The target is Gp52 from Voetvirus; the sequence shown may be one domain of it.

Target sequence: MSFPSNPALGDQYNTLGSTYEWYGPGTGWQRVTTSAVSSYQFGLDLDDVRTDSGDTSLTYTNGQLTQVSRPGVVKDLTYNGDGTLNTLTITTDTETVTKTFGYSSGILNSITVS
Starting binder, a 77-residue minibinder: SSLFVIVQEIPIDKDKDQDVEVTFKDKDGNEVTIIISVPKDLEMSQIEYYDENGNRFIVTPFYDGDGDLLVIIQQLS

The predicted pose of the binder on its target:
């Protein structure tokens, strides 16, 4: 496979039915695939603008991110037995929103809000 | 088939276009850095990435509803 020499950042190259994009010398060419998630519900957005208080805490359990915590917001993450993300639960003083992640053939294809 | 999944929450200003650099360890323990283009109106996207060794990743960034970018990285090979 022969990629163009001296690409500029963001250049695209199509070969053998795939499109690649140049991300610079450290990253190189990446195959560009955009897929719509086939089914999801966007539920309540608790806050579209993050107020940076500077006190975000990340908790890992067995190498997996299981909690993100900041003043007034706790985000809890659970995983399926195969290691894929199962739920994200965002809890504030007044609300709890849970997103559940669905997969087809191992690849994320749905997000359901409850 | 074996899946290896990394999940990150990244603080982000959803009101601007930006590139986000994400660094993680693959299933063999190697450090991988990718750059994700995040437009200000991002709902969700999926990016297929092949590193220099031919390892295949599916990367799904989206806003989590509380102002952070959730990045789900699935290593498929």
């Amino acid at each position: 496979m022969s990629f163009p020499s001296n690409p500029a950042l963001g250049d695209q190259y199509n070969t053998l039915g795939s499109t690649y994009e140049w991300y610079g010398p450290g990253t190189g060419w990446q195959r560009v695939t955009t897929s719509a998630v086939s089914s999801y519900q966007f539920g309540l957005d608790l806050d579209d603008v993050r107020t940076d208080s500077g006190d975000t805490s990340l908790t890992y359990t067995n190498g997996q991110l299981t909690q993100v915590s900041r003043p007034g917001v706790v985000k809890d993450l659970t995983y399926n037995g195969d290691g894929t993300l199962n739920t994200l639960t965002i809890t504030t003083d007044t609300e709890t929103v849970t997103k559940t992640f669905g997969y087809s053939s191992g690849i994320l294809n749905s997000i359901t809000v409850s | 088939s074996s899946l290896f999944v990394i999940v990150q929450e990244i603080p982000i200003d959803k009101d601007k276009d930006q590139d986000v650099e994400v660094t993680f360890k693959d299933k063999d323990g190697n450090e991988v850095t990718i750059i994700i283009s995040v437009p200000k109106d991002l709902e969700m996207s999926q990016i297929e990435y092949y590193d220099e060794n031919g390892n295949r990743f599916i990367v799904t960034p989206f806003y989590d509803g509380d102002g952070d970018l959730l990045v789900i990285i699935q290593q498929l090979s």

Every structure and every binding outcome below was computed from models, not measured, so read each effect as a prediction.

## Mutant 1: K14Y + I47N + Y49S + Q74F

In the starting design, the binder's K14 had no steady partner and I47 only grazed the target's Q30, R31 and T33. Y49 lay against Q30, and the side chain of Q74 hydrogen-bonded the backbone of the target's G106 and L108. Introducing these four changes into the binder was predicted to lower its affinity for the target, by a large margin. The model gave no trustworthy placement, so the new contacts can't be read. One possible contributor is Q74F, since phenylalanine's side chain can't hydrogen-bond as glutamine's did. The starting design remained the best design so far.

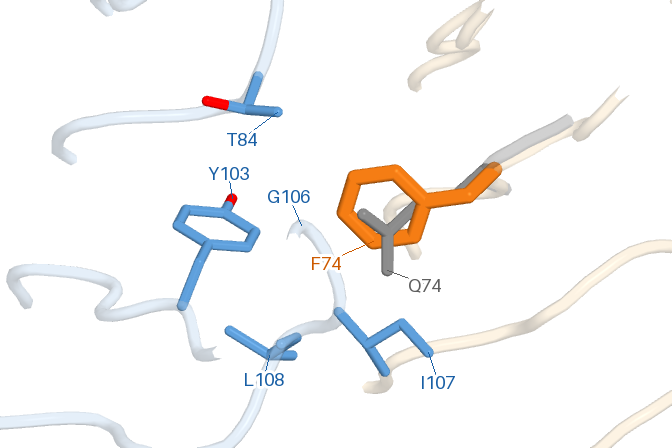
Q74F laid onto the earlier design's pose, with the old side chain gray, the new one orange and the target's T84, Y103, G106, I107 and L108 blue. Here and below, any dashes link polar atoms that lie close in one sampled model; some don't hold up in repeat predictions, and the text doesn't count them.

## Mutant 2: E48I + Y49V + D68Q

The binder's E48 contacted the target's R31 and formed a salt bridge with it, a pairing of opposite charges. Y49 lay against Q30, and D68 made salt bridges with R50 and K75. With E48I + Y49V + D68Q, the overall complex seemed far more loosely bound in the model. Again no reliable pose emerged. A likely reason is charge: two acids facing basic target residues had become neutral, though the three changes can't be separated. None was kept.

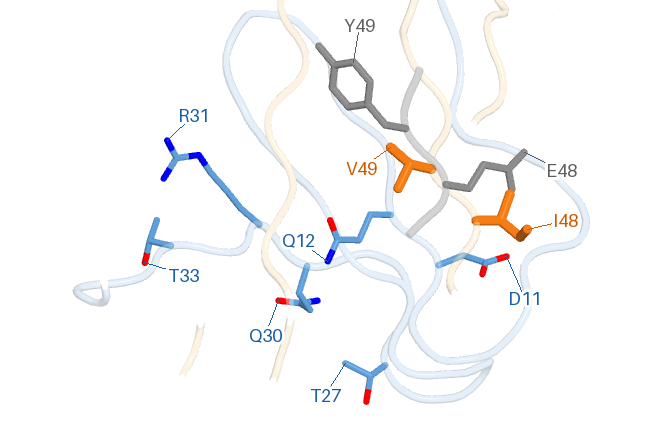
E48I and Y49V, with the target's D11, Q12, T27, Q30, R31 and T33.

## Mutant 3: L3S + K14N + D66E + Q74H

The binder's L3 brushed the target's D82, T84 and G106, while K14 had no steady contact. D66 made salt bridges with R70 and K75, a backbone hydrogen bond to R70, and contacts with V73, K75 and I90. Q74 held the backbone of G106 and L108. With the best design so far as the baseline, this mutant was predicted to lower affinity for the target greatly. No dependable pose was found, and the old contacts don't single out a culprit; D66E even keeps the negative charge. The best design so far was unchanged.

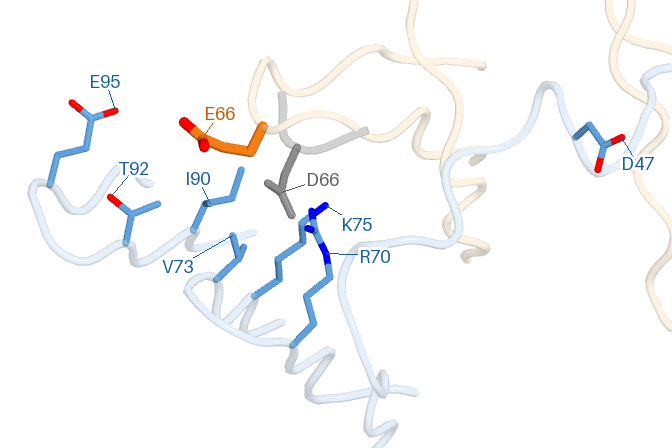
D66E, with the target's D47, R70, V73, K75, I90, T92 and E95.

## Mutant 4: I35T + Q46A + I47K

The binder's I35 touched the target's T27 and Q30 lightly, and I47 did the same with Q30, R31 and T33. Q46 was more firmly engaged, its side chain hydrogen-bonding the backbone of L108. The I35T + Q46A + I47K mutant bound the target worse, probably. T35 had no steady contact, A46 only skimmed T33, T34 and S35, and K47 lay against Y23. Elsewhere, K14 gained a salt bridge with D48 and F62 a contact with F42. Alanine can't replace glutamine's side-chain hydrogen bond, which may explain part of the loss. The changes were dropped.

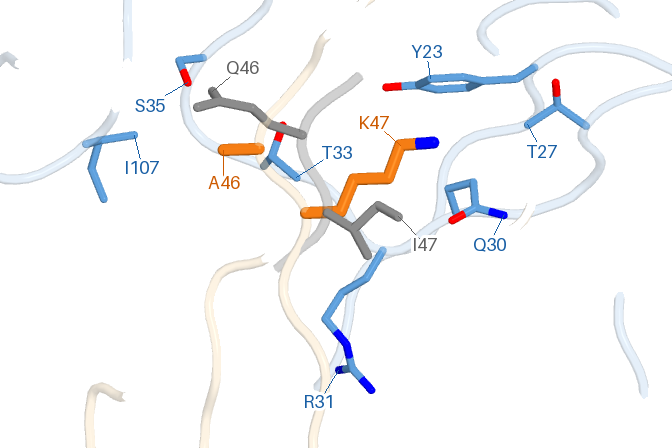
Q46A and I47K, with the target's Y23, T27, Q30, R31, T33, S35 and I107.

## Mutant 5: E21K

The binder's E21, on its second strand, had no steady contact with the target. Provided E21K was present, the binder's grip on the target was expected to hold about steady. K21 had no steady contact either, which probably explains the small effect even though the charge was reversed. Elsewhere, the binder's T33 gained a backbone hydrogen bond to T27, and G65 lost its backbone pairing with L46. The best design so far kept E21.

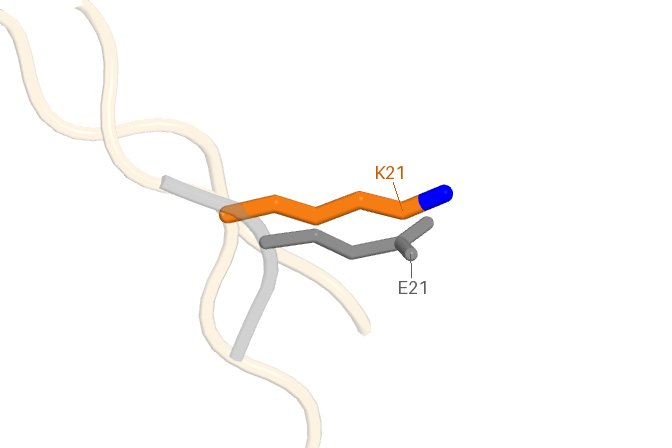
E21K, with no target residue close enough to be drawn.

## Mutant 6: G65D

G65 sits in the binder's loop before the last strand, where its backbone hydrogen-bonded the backbone of the target's L46. On the computed evidence, I'd call G65D a loser for binding the target. Yet D65 kept that bond and added plenty: contacts with F42, L44, L46 and I90, side-chain hydrogen bonds to the backbone of G43 and L44, and a salt bridge with K99. Meanwhile D64 lost its backbone hydrogen bond to K99, and D66 lost its own to R70. Perhaps the bulkier residue disturbed its neighbors in the loop. Glycine stayed.

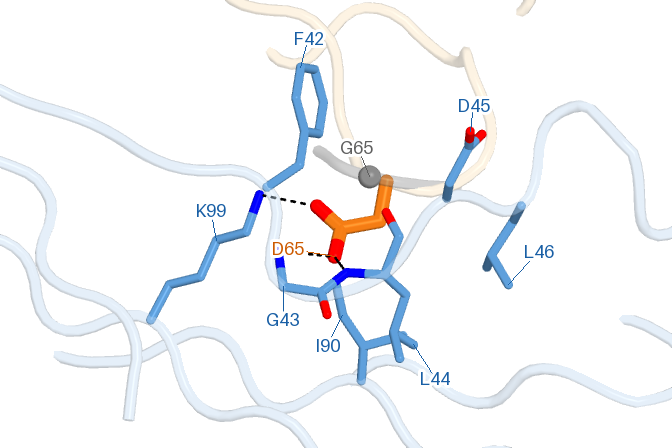
G65D, with the target's F42, G43, L44, D45, L46, I90 and K99.

## Mutant 7: K14R + L70I + I72E

The binder's K14 had no steady contact. On the last strand, L70 lay against the target's F101, and I72 against L85 and F101. Introducing K14R + L70I + I72E into the binder was predicted to lower its affinity for the target severely. R14 and I70 had no steady contact. E72 hydrogen-bonded Y103 and the backbone of L85, but its contact with F101 was gone. A charged side chain probably suits this largely nonpolar patch poorly, although L70I may share the blame. All three were discarded.

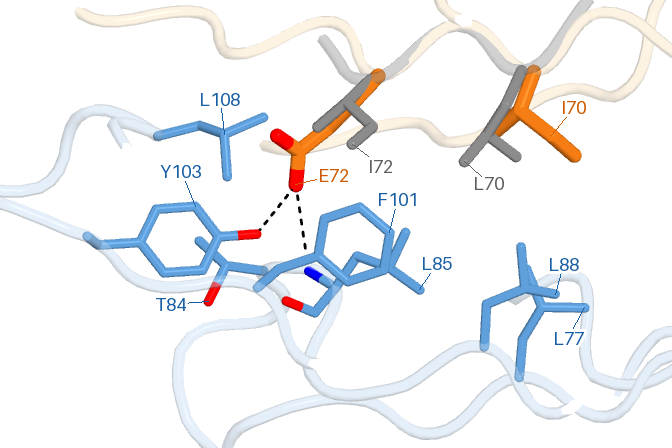
I72E and L70I, with the target's L77, T84, L85, L88, F101, Y103 and L108.

## Mutant 8: E9Y + F62Y + D64L + D68S

The binder's E9 touched the target's L65 and V68 and made a salt bridge with K75. F62 lay against F101 and I111. D64 paired with K75 and made a backbone hydrogen bond to K99, while D68 made salt bridges with R50 and K75. With these four changes, the overall complex seemed more loosely bound, by prediction. Y9 met T56, L58 and V68; Y62 added a hydrogen bond to K99; L64 rested on K75; and S68 scarcely reached K75. Removing three acids near basic residues is a plausible cause, but the changes came together. The best design so far stood.

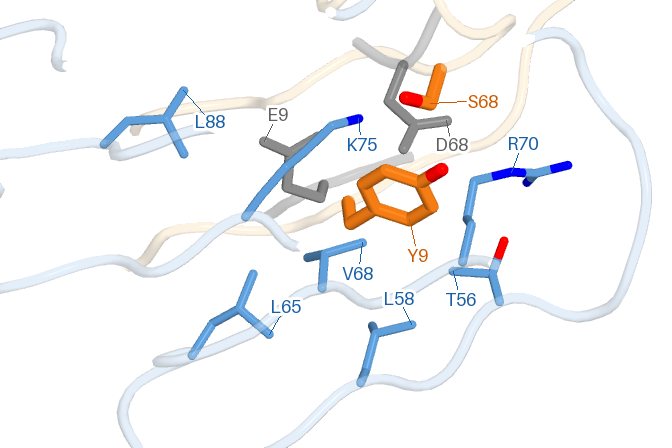
E9Y and D68S, with the target's T56, L58, L65, V68, R70, K75 and L88.

## Mutant 9: L3Y + E9L + E21K

The binder's L3 brushed the target's D82, T84 and G106. E9 touched L65 and V68 and paired with K75, and E21 had no steady contact. With the best design so far as the baseline, L3Y + E9L + E21K was predicted to raise affinity for the target. Y3 made firm contact with D82, T84 and G106 and paired backbone to backbone with D82; L9 lay against V68; K21 still touched nothing steadily. Tyrosine's larger side chain may have helped at position 3, but its share can't be separated from that of E9L. All three were carried forward.

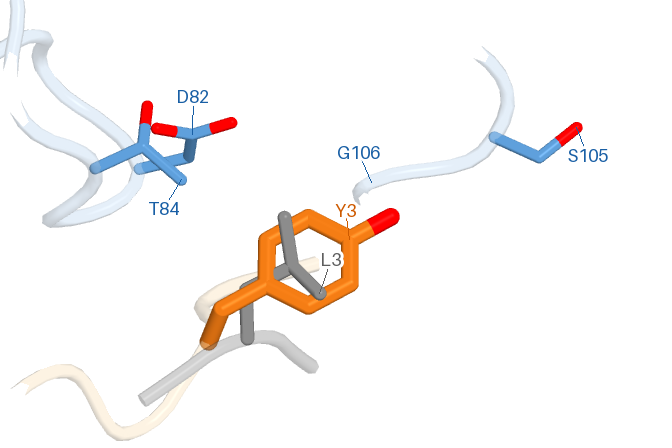
L3Y, with the target's D82, T84, S105 and G106.

## Mutant 10: D64I

In the updated design, the binder's D64 had a salt bridge with the target's K75, a contact with I90 and a backbone hydrogen bond to K99. The D64I mutant bound the target worse, probably. I64 lay against K75 and L88 and made a backbone hydrogen bond to K75, while D66 lost its own contacts with K75. L70 exchanged F101 for L77. The likeliest reason is that neutral isoleucine can't pair with the lysine's positive charge. Aspartate was retained.

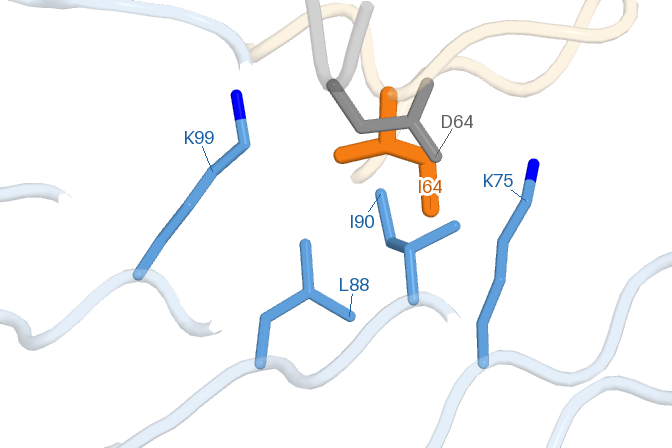
D64I, with the target's K75, L88, I90 and K99.

## Mutant 11: Y63S

The binder's Y63, on the fifth strand, lay against the target's F42 and D47 and hydrogen-bonded D47. Provided Y63S was present, the binder's hold on the target was expected to loosen. The modelled binder shifted, leaving S63 with only a faint touch on K99. K14, E43 and M44 lost their contacts with D47, F42 and V37. Serine is probably too small to replace the aromatic ring's contacts. Tyrosine stayed.

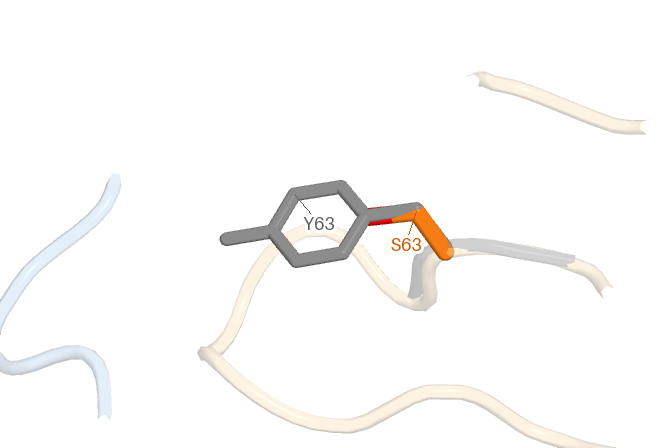
Y63S, with the old binder laid onto the new pose and no target residue close enough to be drawn.

## Mutant 12: F62I

The binder's F62 reached the target's Y40, F42, K99, F101 and I111. I'd call F62I a winner for binding the target, as far as the prediction goes. The contacts don't readily explain it: I62 kept only I111, and the contacts of K14 with D47, E43 with F42 and M44 with V37 disappeared. In return, L9 touched K75, K14 made a salt bridge with D45, and L70 reached L85. F62I joined the best design so far.

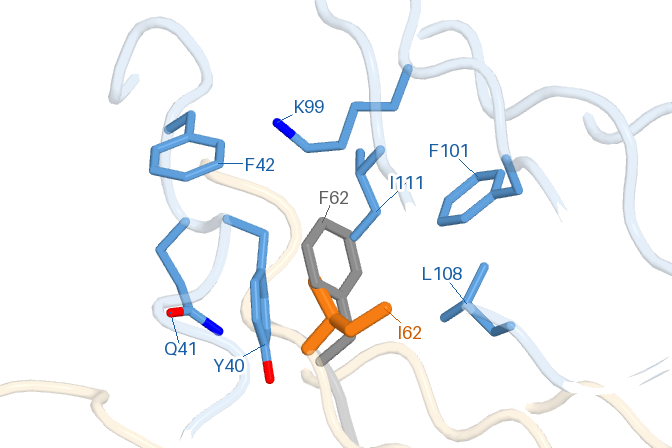
F62I, with the target's Y40, Q41, F42, K99, F101, L108 and I111.

## Mutant 13: S1L + Y3F + D66I

The binder's S1 only brushed the target's D82. Y3 lay against D82, T84 and G106 and paired with D82's backbone. D66 touched L46, K75 and I90, with a salt bridge and a backbone hydrogen bond to K75. Introducing S1L + Y3F + D66I into the binder was predicted to keep its affinity for the target about the same. L1 grazed S105, and F3 met G106 and I107 but lost D82. I66 kept the backbone bond and touched L46, V49, V73 and I90; those nonpolar contacts may have offset the lost charge pair. The changes weren't adopted.

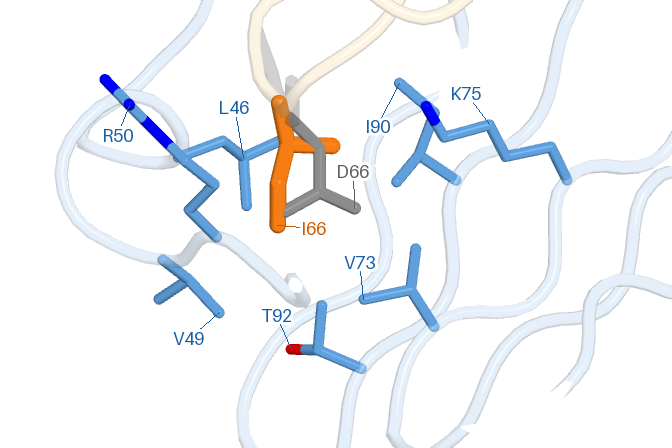
D66I, with the target's L46, V49, R50, V73, K75, I90 and T92.

## Mutant 14: D66Y

The same D66 was now changed alone, starting from the same contacts with the target's L46, K75 and I90. With D66Y, the overall complex seemed about as tightly bound in the model. Y66 kept the backbone hydrogen bond to K75, lay against I90, T92 and E95, and hydrogen-bonded E95. K14 lost its salt bridge with D45. Tyrosine's new contacts probably made up for the missing charge pair. D66 remained in the best design so far.

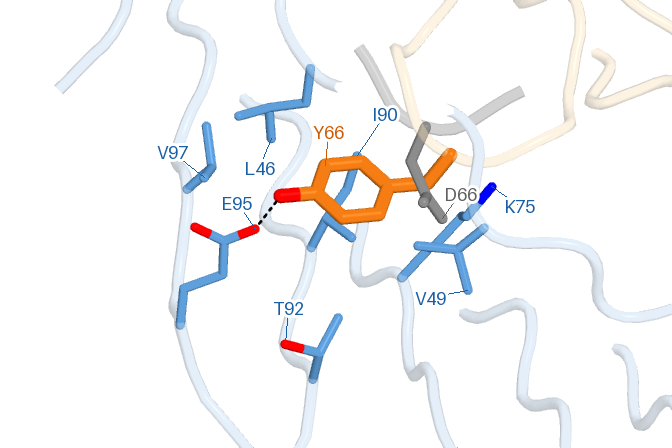
D66Y, with the target's L46, V49, K75, I90, T92, E95 and V97.

## Mutant 15: S2A + Y3F + E43D + D68N

The binder's S2 skimmed the target's G81 and D82, and E43 skimmed S38 and S39. Y3 had its contacts with D82, T84 and G106, and D68 made salt bridges with R70 and K75. With the best design so far as the baseline, this mutant was predicted to lower affinity for the target by a wide margin. F3 preserved all of Y3's contacts, A2 and D43 still touched only lightly, and N68 hardly met K75. The loss of charge at position 68 is a reasonable suspect, though not isolated. Nothing was carried forward.

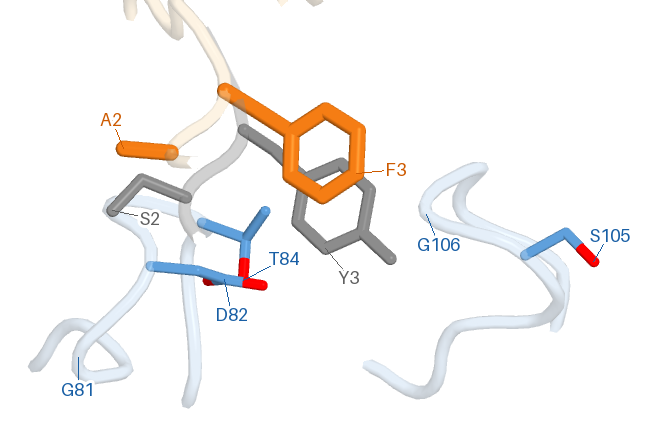
Y3F and S2A, with the target's G81, D82, T84, S105 and G106.

## Mutant 16: D19K + S37P + Y50F + T60N

The binder's D19 and S37 had no steady contacts. Y50 paired backbone to backbone with the target's W29, and T60 lay against L108. The D19K + S37P + Y50F + T60N mutant bound the target better, probably. The pose shifted: K19 came loosely near Y40, F42, G43 and L44, P37 lay against Y23 and Y40, F50 lost the W29 pairing, and N60 kept L108. P11 gained R50 and M44 gained I111, while K14 lost D45. Proline's nonpolar contact with two tyrosines may have helped, but the credit is shared. All four were carried forward.

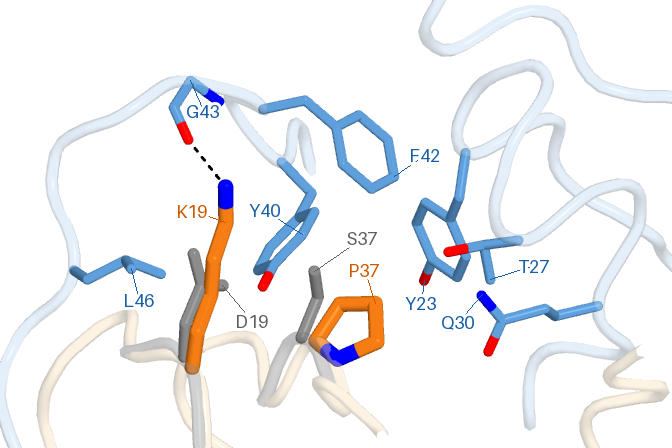
D19K and S37P, with the old binder laid onto the new pose and the target's Y23, T27, Q30, Y40, F42, G43 and L46.

## Mutant 17: Y3F + K21H + S45N + D66T

The binder's Y3 still held the target's D82, T84 and G106. K21 and S45 had no steady contacts, and D66 had its salt bridge, backbone hydrogen bond and contact with K75. Provided these four changes were present, the binder's hold on the target was expected to loosen. F3 matched Y3's contacts, H21 touched nothing steadily, and N45 grazed T34 and A36. T66 met L46, K75 and I90 and hydrogen-bonded K75, but lost the backbone bond that I66 and Y66 had kept, a possible reason. The pose also shifted, costing P11 its contact with R50 and M44 its contact with I111. The changes were set aside.

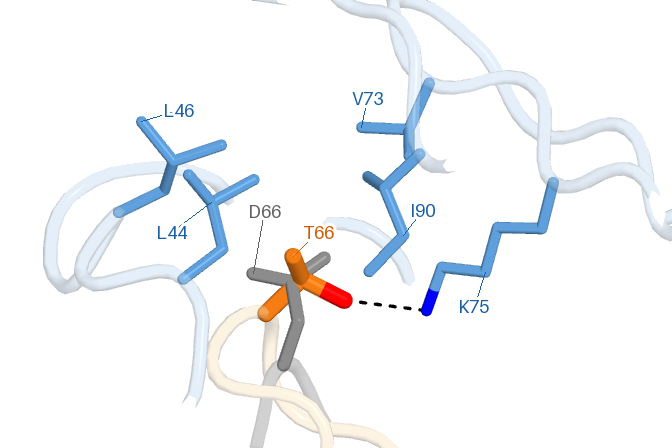
D66T, with the target's L44, L46, V73, K75 and I90.

## Mutant 18: S2T + Q8R + P11K + D64N

The binder's S2 brushed the target's G81 and D82, and Q8 brushed L65. P11 lay against R50, while D64 touched I90 and made a salt bridge with K75. I'd call S2T + Q8R + P11K + D64N a heavy loser for binding the target, by prediction. No pose could be trusted, so the new contacts are unknown. Charge offers a tentative reason: P11K put a positive residue near R50, and D64N removed the negative partner of K75. The best design so far was untouched.

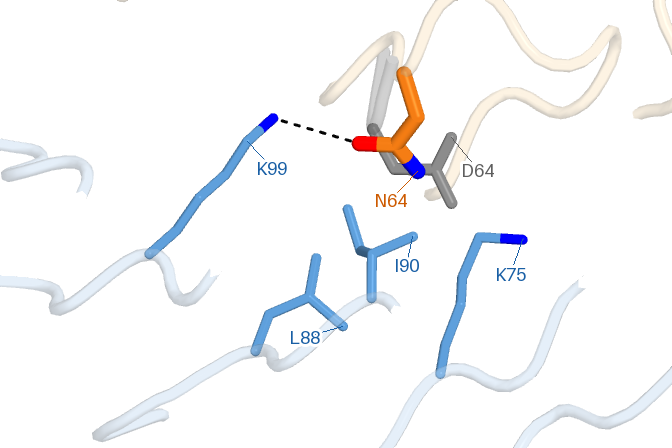
D64N, with the target's K75, L88, I90 and K99.

## Mutant 19: Y3K + K19P + K21T + Y49D

The binder's Y3 held the target's D82, T84 and G106. K19 came loosely near Y40, F42, G43 and L44, K21 had no steady contact, and Y49 grazed G26. Introducing Y3K + K19P + K21T + Y49D into the binder was predicted to lower its affinity for the target drastically. K3 kept only the backbone pairing with D82, P19 and T21 had no steady contact, and D49 skimmed M1. The pose shifted, and P11, P37 and M44 lost contacts with R50, Y23 and I111. Lysine's lack of an aromatic ring may have mattered at position 3. None of the four was kept.

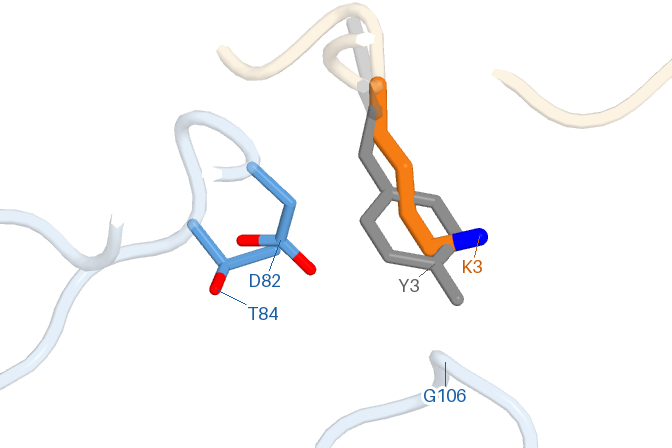
Y3K, with the old binder laid onto the new pose and the target's D82, T84 and G106.

## What this target wants from a binder

The best design overall was mutant 16, which carries L3Y + E9L + D19K + E21K + S37P + Y50F + T60N + F62I and was predicted to bind far better than the start.

Final binder sequence: SSYFVIVQLIPIDKDKDQKVKVTFKDKDGNEVTIIIPVPKDLEMSQIEYFDENGNRFIVNPIYDGDGDLLVIIQQLS

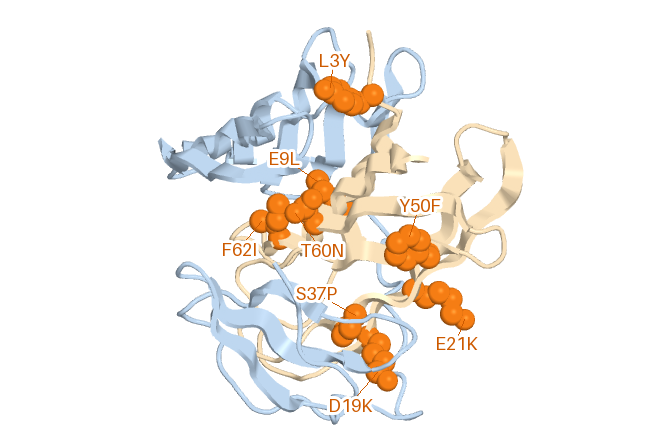
The whole final complex, with the target pale blue, the binder pale orange and the side chains that differ from the start shown as orange spheres.

The predictions favor nonpolar side chains on the binder's outer strands: V5, V7, L9, I62, L70 and I72, facing a target surface that includes V68, Y79, L85, F101 and I111. A charge at position 72 looks unwise, though I72E was tried only alongside other changes. Size isn't everything, since isoleucine outdid phenylalanine at position 62.

Near the target's K75, the binder wants acids. D64 has the clearest support, because D64I alone was predicted to weaken binding. D68 looks similar, but its neutral replacements always came with other changes. D66 is more forgiving: tyrosine alone was about neutral there.

At position 3, an aromatic residue keeps contact with D82, T84 and G106 best. Y63 and G65 are best left alone, as Y63S and G65D were each predicted to hurt. Q46 and Q74 offer side-chain hydrogen bonds to the target's backbone near G106 and L108; their replacements appeared only in losing combinations, so the case for keeping them is suggestive. Position 21, which touches nothing steadily, tolerated a reversed charge and is a poor place to seek large gains.